Edits to a nanobody against a Providencia LuxR family regulator

The starting design was a 123-residue nanobody, modelled with its CDR2 and CDR3 loops against a largely helical surface of a LuxR family transcriptional regulator from Providencia. All structures and binding effects described here came from computation, not from experiment.

Target sequence: MDIESNRMEKISASVKLDLCNYFNWNDVDVNYNIIDIDEKKIYALSSDYEWQLIYWHHDMDLSLKERLFAGVQYWSNYSEAYQKILTKLDKGNKKIDFCNRYNNLFEIFSLNANHKVPYDHLLSLYRWRSIVSEYAYEKWSENKTVALPLRQKIELDETAPIICRGNEISNYIRFGQLSFSNKEVLTIRLLLSHRNINEISRIQGCSEEDEYIRVNNIKKKLNCEMVSQKECFSVMKDHGITLASLEKLMPIN

Starting nanobody: QVQLQESGGGLVQAGGSLRLTCALSERISSVGALGWFRQPPGKEREFVASLLWSGLVTHYTDSVKGRFTISRDNAENTLYLQMNSLKTEDTAVYYCAARSGLLLKRPEDVDYWGQGTQVTVSS

Predicted structure:
């Protein structure tokens, strides 16, 4: 499949029409990529077809390896191969990758936002990843010739996490209308891992009373004070709050 | 409406150079891609070169790569085709082309055509 096709352009137009309830296209563009190392194929979906043309025209895919790192990466931290082109574009834009690794398969959910969009809002859009993923697979299944070649030789070994620029992210992490502090996010992660308040307070470095208060504040925000822990976890999942998503949003070092 | 007017054609010796110019109307915000096509004597109109409005993506047909350069001047609303090392095979009517979309490689992709300018390369 050649990225330079009427079909790819039409798919990008369809993204804007079909997903407009989840994204404000005046503020942000979305890219969703599956990189299959074994098959040496890349599956791509984008709301911004012009960006796809620029990316592939300048052989930026030959530097794809630095993007294949589980976690959150800011495009401002990528190598000169990317900076040469990014400096020719709107300098105020915020570009972020959310990367998941599943054995020899990588998923990259990417957001590009104008400078007016706060980072905490941009990060909150990760909650729509599953919707974008489902849409992408539907579009790819309708057309067996959508795959692009993986041209860079990639040897899978231990890939160290790239340190996120967490200092530029607000002290609060958002899931839609919900906002949680870094300490609250750690508590949620530990609750989802079935830790009790005693264990969590030790990890947080606080009293059990302080941790109990934090748990109650989390439940108030979720409107689940009067429900079972299982029901509260279900409410969390409805808001996109899962161990997988929290690994992407937790500050690292 | 987008209007395109070519100039700069003429007669030139093989190995020479020529620069074609295409003046664009003031309605530049509706155009995503610009390009040049040519029609050799007795042949169909064929793709020569294209440029995204942003200037960040260019394409050339194989027979002109390294010899022709497409460019655009924002200040003058002008598209250029610099043709170097001309060959007799480059003899054709050259057309400026524009499209609201981004892919511009076939004549059927073109939304707006210029009138054409004759380029003749003599041996």
């Amino acid at each position: 499949m050649d990225i330079e096709s009427n079909r790819m352009e039409k798919i990008s137009a369809s993204v804007k029409l079909d997903l407009c309830n989840y994204f404000n296209w005046n503020d942000v563009d979305v890219n969703y990529n599956i990189i299959d190392i074994d098959e040496k194929k890349i599956y791509a979906l984008s709301s911004d077809y012009e960006w796809q043309l620029i990316y592939w025209h300048h052989d930026m895919d030959l530097s794809l390896k630095e993007r294949l790192f589980a976690g959150v990466q800011y495009w401002s931290n990528y190598s000169e191969a990317y900076q040469k082109i990014l400096t020719k574009l709107d300098k105020g834009n915020k570009k972020i990758d959310f990367c998941n690794r599943y054995n020899n398969l990588f998923e990259i959910f990417s957001l590009n936002a104008n400078h007016k969009v706060p980072y905490d809002h941009l990060l909150s859009l990760y909650r729509w990843r599953s919707i974008v993923s489902e849409y992408a697979y539907e579009k790819w299944s309708e057309n067996k010739t959508v795959a692009l070649p993986l041209r860079q030789k990639i040897e899978l070994d231990e890939t160290a996490p790239i340190i996120c620029r967490g200092n530029e992210i607000s002290n609060y992490i958002r899931f839609g209308q919900l906002s949680f502090s870094n300490k609250e996010v750690l508590t949620i992660r530990l609750l989802l891992s079935h830790r009790n308040i005693n264990e969590i307070s030790r990890i947080q470095g606080c009293s059990e009373e302080d941790e109990y208060i934090r748990v109650n504040n989390i439940k108030k925000k979720l409107n689940c004070e009067m429900v079972s822990q299982k029901e509260c976890f279900s409410v969390m999942k409805d808001h996109g709050i899962t161990l997988a998503s929290l690994e992407k949003l937790m500050p690292i070092n | 409406q987008v209007q395109l007017q070519e100039s700069g054609g003429g007669l030139v010796q093989a190995g020479g150079s020529l620069r074609l110019t295409c003046a664009l109307s003031e309605r530049i915000s509706s155009v995503g891609a610009l390009g040049w096509f040519r029609q050799p004597p007795g042949k169909e109109r064929e793709f020569v070169a294209s440029l995204l409005w942003s200037g960040l993506v260019t394409h050339y047909t194989d027979s002109v790569k390294g010899r022709f350069t497409i460019s655009r001047d924002n200040a003058e609303n002008t598209l250029y085709l610099q043709m170097n090392s001309l060959k007799t095979e480059d003899t054709a009517v050259y057309y400026c082309a524009a499209r609201s979309g981004l892919l511009l490689k076939r004549p059927e992709d073109v939304d707006y055509w210029g009138q054409g300018t004759q380029v003749t390369v003599s041996s």

Residues are numbered sequentially along each chain, not by an antibody scheme. In CDR2, binder L52, L56 and V57 covered a patch formed by target E50, L53, I54, H57, K88 and L89, while binder H59 reached target E4. In CDR3, binder L102 and L103 lay against target Y49 and L53, and binder R99 and K105 formed salt bridges with target E9 and E4, respectively. Every edit was made in the binder, on the best design so far, termed the parent.

Variant 1. V57L lengthened a CDR2 valine that packed against target L53, I54 and H57. Benchmarked against the parent, the variant ranked lower for predicted binding. The leucine kept target L53 and H57 but lost I54, and neighbouring binder L56 lost its backbone hydrogen bond to target H58. The longer side chain may have pushed the loop out of position.

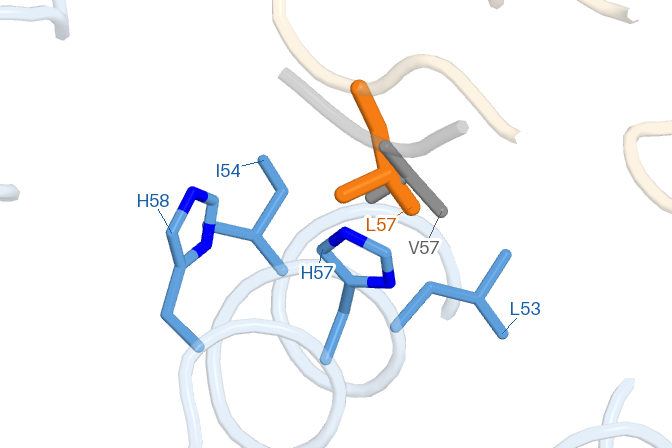
V57L near target L53, I54, H57 and H58, with the old side chain in gray, the new one in orange and target residues in blue. Here and below, any dashes link polar atoms that lie close in one sampled model; the text follows the consensus of the predictions, so the two can differ.

Variant 2. V57I added a carbon to the same valine while preserving its β-branched shape. Introducing it was predicted to lower binding. The isoleucine retained all of valine's partners, yet binder L56 lost both its hydrogen bond to target H58 and its contact with target L89. This suggested that the site had little room for extra bulk, however it was branched.

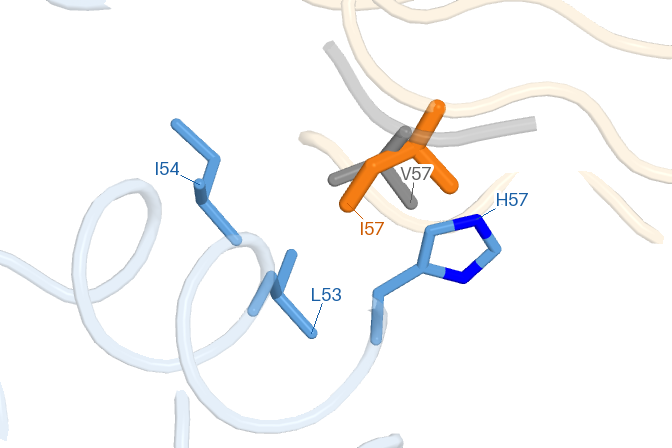
V57I beside target L53, I54 and H57.

Variant 3. T58L/R106H replaced a CDR2 threonine with a backbone hydrogen bond to target H57 and a CDR3 arginine that only grazed target N6. Carrying both edits, the binder formed a weaker modelled interaction than the parent. Binder L58 rested against target H57 without the hydrogen bond, and binder H106 found no stable partner. Binder L56 gained target L53 but lost its contacts with target H58, K88 and L89. A displaced CDR2 was a plausible cause, although the edits were not separated.

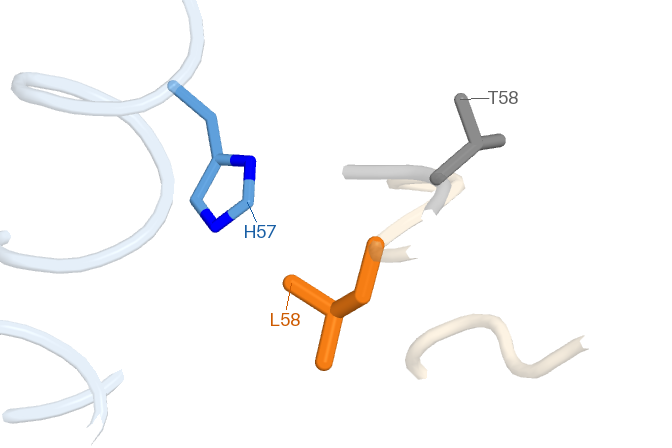
T58L beside target H57.

Variant 4. V57L/L103H combined the leucine at position 57 with a change to CDR3 L103, which contacted target E4, S5, Y49 and L53. The variant ranked far below the parent for predicted binding, and no reliable pose emerged. Because V57L alone had cost less, the polar histidine probably added to the damage by replacing a leucine that covered hydrophobic surface.

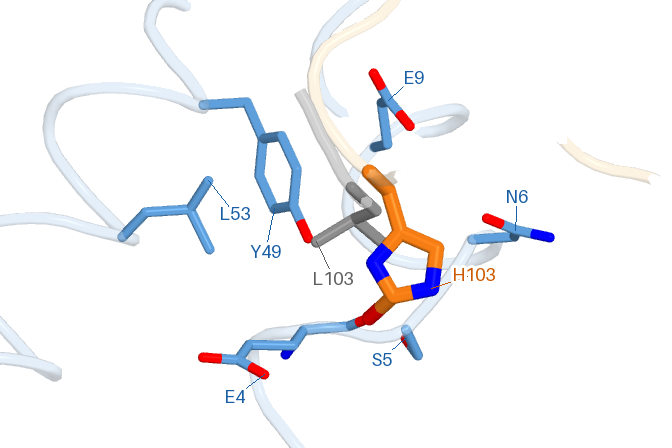
L103H with target E4, S5, N6, E9, Y49 and L53.

Variant 5. V57F/L102Y put aromatic rings in both loops. Binder V57 had touched target L53, I54 and H57, while binder L102 had packed against target Y49, E50 and L53 and made a backbone hydrogen bond to target E9. Introducing the pair was predicted to lower binding sharply, and the complex could not be modelled with confidence. Crowding by phenylalanine would fit the earlier results at position 57, but neither edit was isolated.

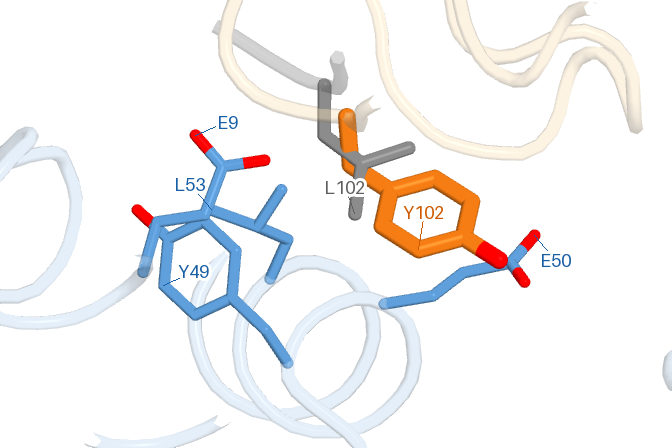
L102Y with target E9, Y49, E50 and L53.

Variant 6. L56I/R106Y altered the CDR2 leucine that contacted target I54, K88 and L89 and hydrogen-bonded to H58, along with the arginine at the edge of target N6. With these edits, the computed interaction was much weaker than the parent's, and the binder's placement was uncertain. Branching closer to the backbone might have strained CDR2, but an effect of the tyrosine could not be excluded.

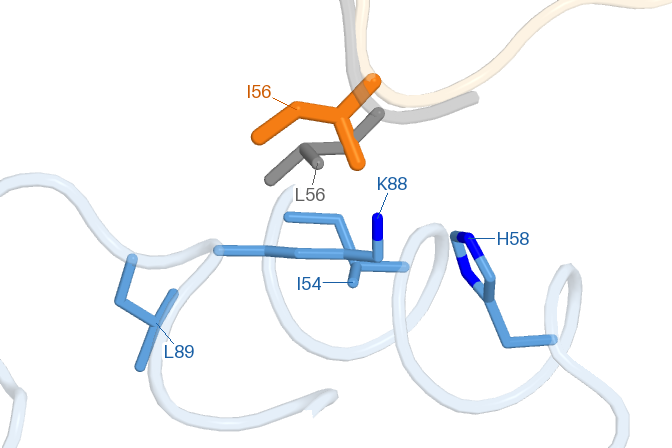
L56I with target I54, H58, K88 and L89.

Variant 7. L56M/V57L changed the adjacent CDR2 residues that both packed against target I54. Relative to the parent, the variant ranked lower for predicted binding. Binder L57 contacted target L53, I54 and H57, but binder M56 held only target I54 and K88, losing L89 and the hydrogen bond to H58. That bond had also vanished with V57L alone, so the methionine was not necessarily responsible.

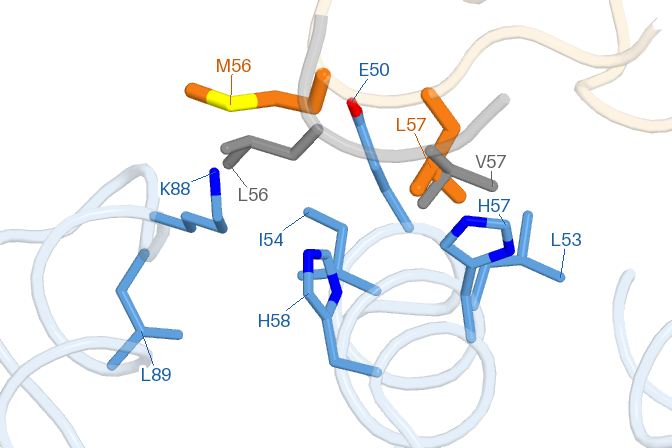
L56M/V57L among target L53, I54, H57, H58, K88 and L89.

Variant 8. G101Y/L103M replaced a CDR3 glycine that barely reached target E9 and the leucine lying against target E4, S5, Y49 and L53. These edits were predicted to reduce binding. Binder Y101 packed against target E9, while binder M103 kept the leucine's partners and added a backbone hydrogen bond to that glutamate. The contacts did not explain the decline; losing glycine's backbone freedom was one possibility.

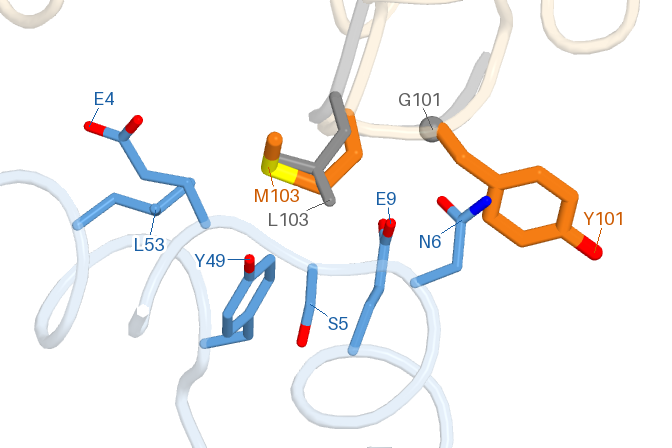
G101Y/L103M near target E4, S5, E9, Y49 and L53.

Variant 9. L102R/L103Y replaced both CDR3 leucines that covered target Y49 and L53. The resulting binder formed a far weaker predicted interaction than the parent and had no dependable pose. Although arginine could in principle pair with the nearby target glutamates, a charge and a bulky ring together probably fitted this hydrophobic patch poorly.

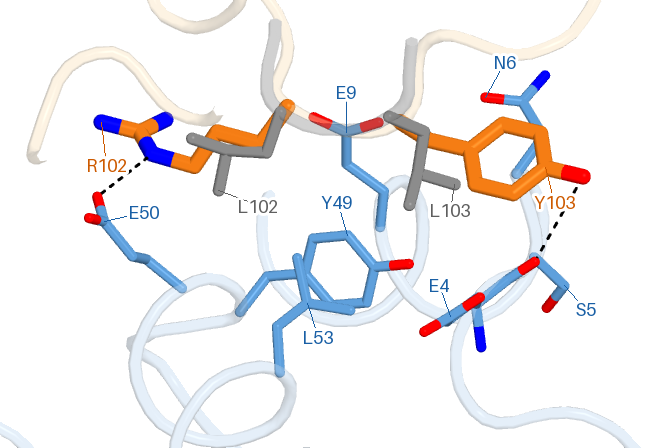
L102R/L103Y near target E4, E9, Y49, E50 and L53.

Variant 10. L52I/L102Y changed a CDR2 leucine and a CDR3 leucine that both touched target E50 and L53. Benchmarked against the parent, the variant ranked higher for predicted binding and became the new parent. Binder I52 shifted onto target I54. Binder Y102 kept the backbone hydrogen bond to target E9 and packed against E50, while binder S54 lost its hydrogen bond to target E50. The contacts offered no clear reason for the gain, and neither edit could be credited alone. Tyrosine could evidently be accommodated at position 102, which cast further suspicion on V57F in variant 5.

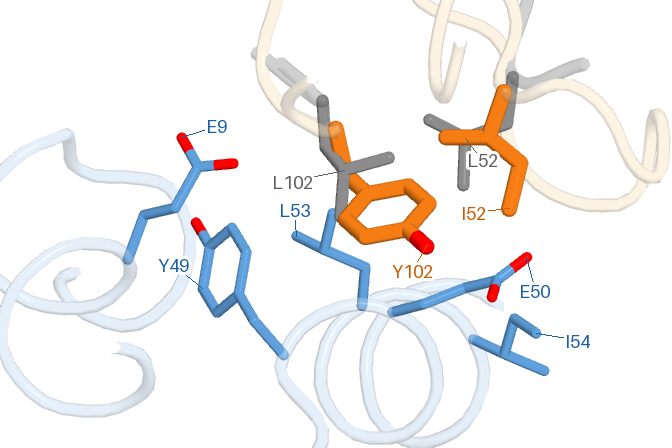
L52I/L102Y with target E9, Y49, E50, L53 and I54.

Variant 11. T58P replaced the CDR2 threonine, which in the new parent only brushed target H57. Introducing proline was predicted to lower binding greatly, and no trustworthy pose was obtained. Proline lacks a backbone NH and restricts backbone geometry, so it probably distorted the segment supporting binder L56 and V57.

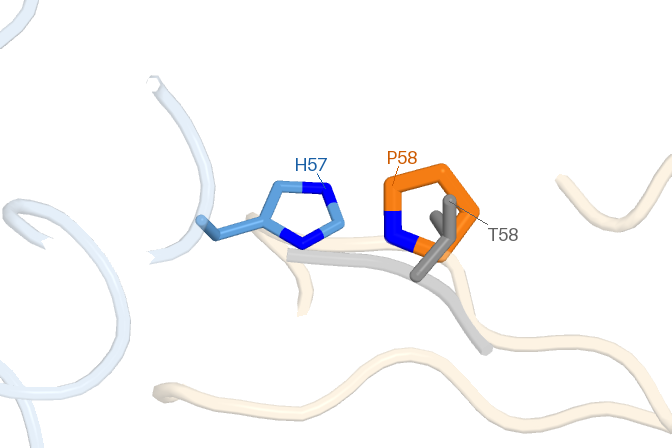
T58P beside target H57, with the variant superimposed on the parent's pose.

Variant 12. Y102M replaced the tyrosine that lay against target E50 and hydrogen-bonded through its backbone to target E9. Carrying methionine, the binder formed a weaker modelled interaction than the parent. Yet binder M102 kept those contacts and added target Y49 and L53, as did binder L103. Broader contact therefore did not account for the ranking. The rigid ring with its polar tip may have suited the surroundings of target E50 better than a flexible chain.

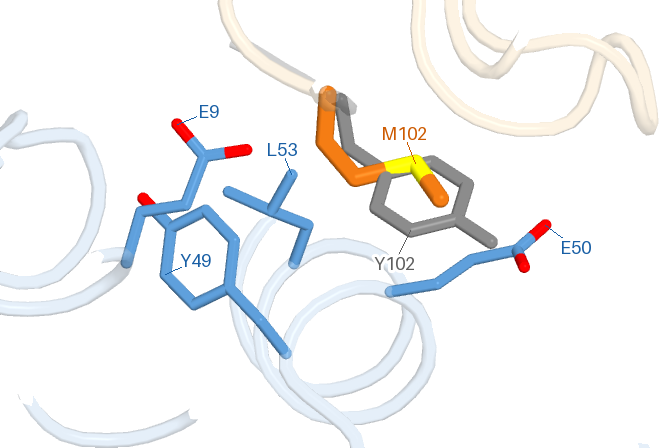
Y102M with target E9, Y49, E50 and L53.

Variant 13. R106D reversed the charge of the CDR3 residue that skimmed target N6. The variant ranked about equally with the parent for predicted binding and was not carried forward. The aspartate made no lasting contact with the target, suggesting that this peripheral position contributed little in that parent.

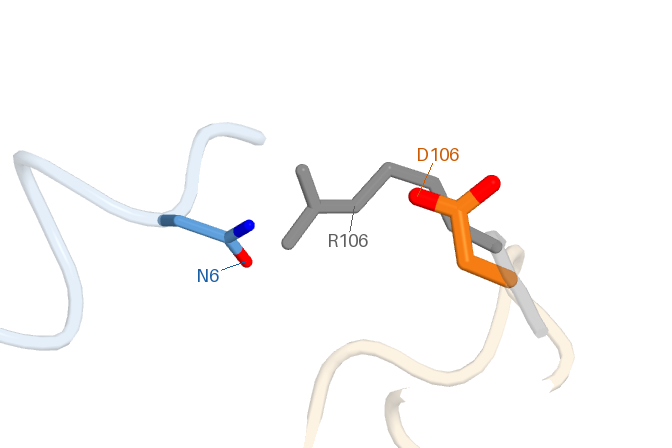
R106D near target N6.

Variant 14. H59M replaced a CDR2 histidine that packed against and hydrogen-bonded to target E4. Introducing it was predicted to raise binding, and the variant became the parent. The methionine gave up the hydrogen bond but still touched target E4 and now reached L53. Binder L103 regained target Y49, and binder R106 settled against target N6 with a hydrogen bond. Hydrophobic cover of target L53 was probably worth more than the lost polar contact.

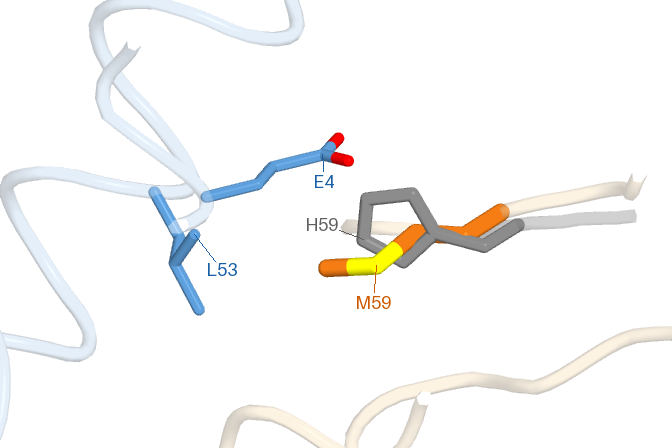
H59M with target E4 and L53.

Variant 15. L56M/D109Y changed the CDR2 leucine on target I54, H58, K88 and L89, and a CDR3 aspartate that hydrogen-bonded to target N6. With this pair, the computed interaction was weaker than the parent's. Binder M56 kept all the leucine's contacts, and binder Y109 packed against target N6 and hydrogen-bonded to its backbone. Binder M59, L103 and K105 gained target I3, but M59 and L103 lost target E4, and L103 also lost Y49. This rearrangement near the target's N-terminus may have been unfavorable, though it could not be assigned to either edit.

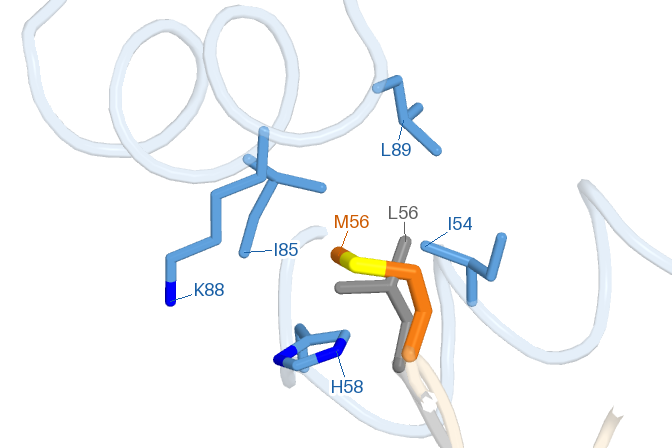
L56M with target I54, H58, I85, K88 and L89.

The best design was variant 14, which carried L52I/H59M/L102Y. It ranked far above the starting design for predicted binding, and its interface was modelled with confidence.

Final nanobody: QVQLQESGGGLVQAGGSLRLTCALSERISSVGALGWFRQPPGKEREFVASLIWSGLVTMYTDSVKGRFTISRDNAENTLYLQMNSLKTEDTAVYYCAARSGYLLKRPEDVDYWGQGTQVTVSS

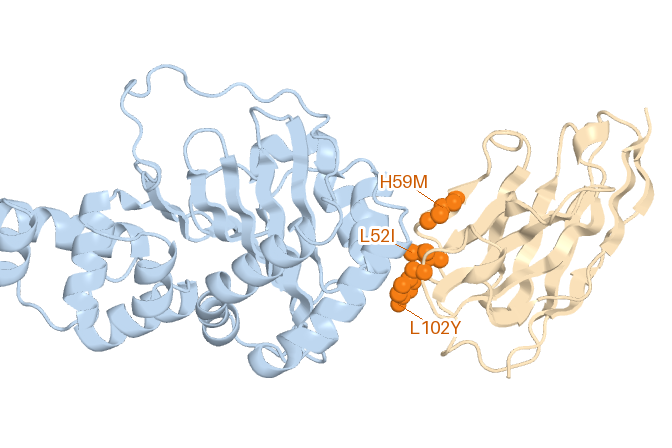
The final complex, with the target in pale blue, the binder in pale orange and side chains that differ from the start as orange spheres.

For this target, the predictions favored closely fitted hydrophobic side chains in CDR2: leucine at binder position 56 against target I54, K88 and L89, with its backbone bonded to H58; compact valine at 57 against target L53, I54 and H57; and methionine at 59 spanning target E4 and L53. They favored isoleucine at 52 together with tyrosine at 102, both beside target E50. Leucine at 103, against target Y49 and the N-terminal residues, was never bettered, although it was only edited in pairs. Around this core, binder R99 and K105, which were never varied, supplied positive charge to target E9 and E4, while binder R106 and D109 hydrogen-bonded to target N6. The predictions argued against anything larger than valine at 57 and against proline at 58, and less directly against polar or bulky replacements at 103. Added contacts alone were a poor guide to predicted binding.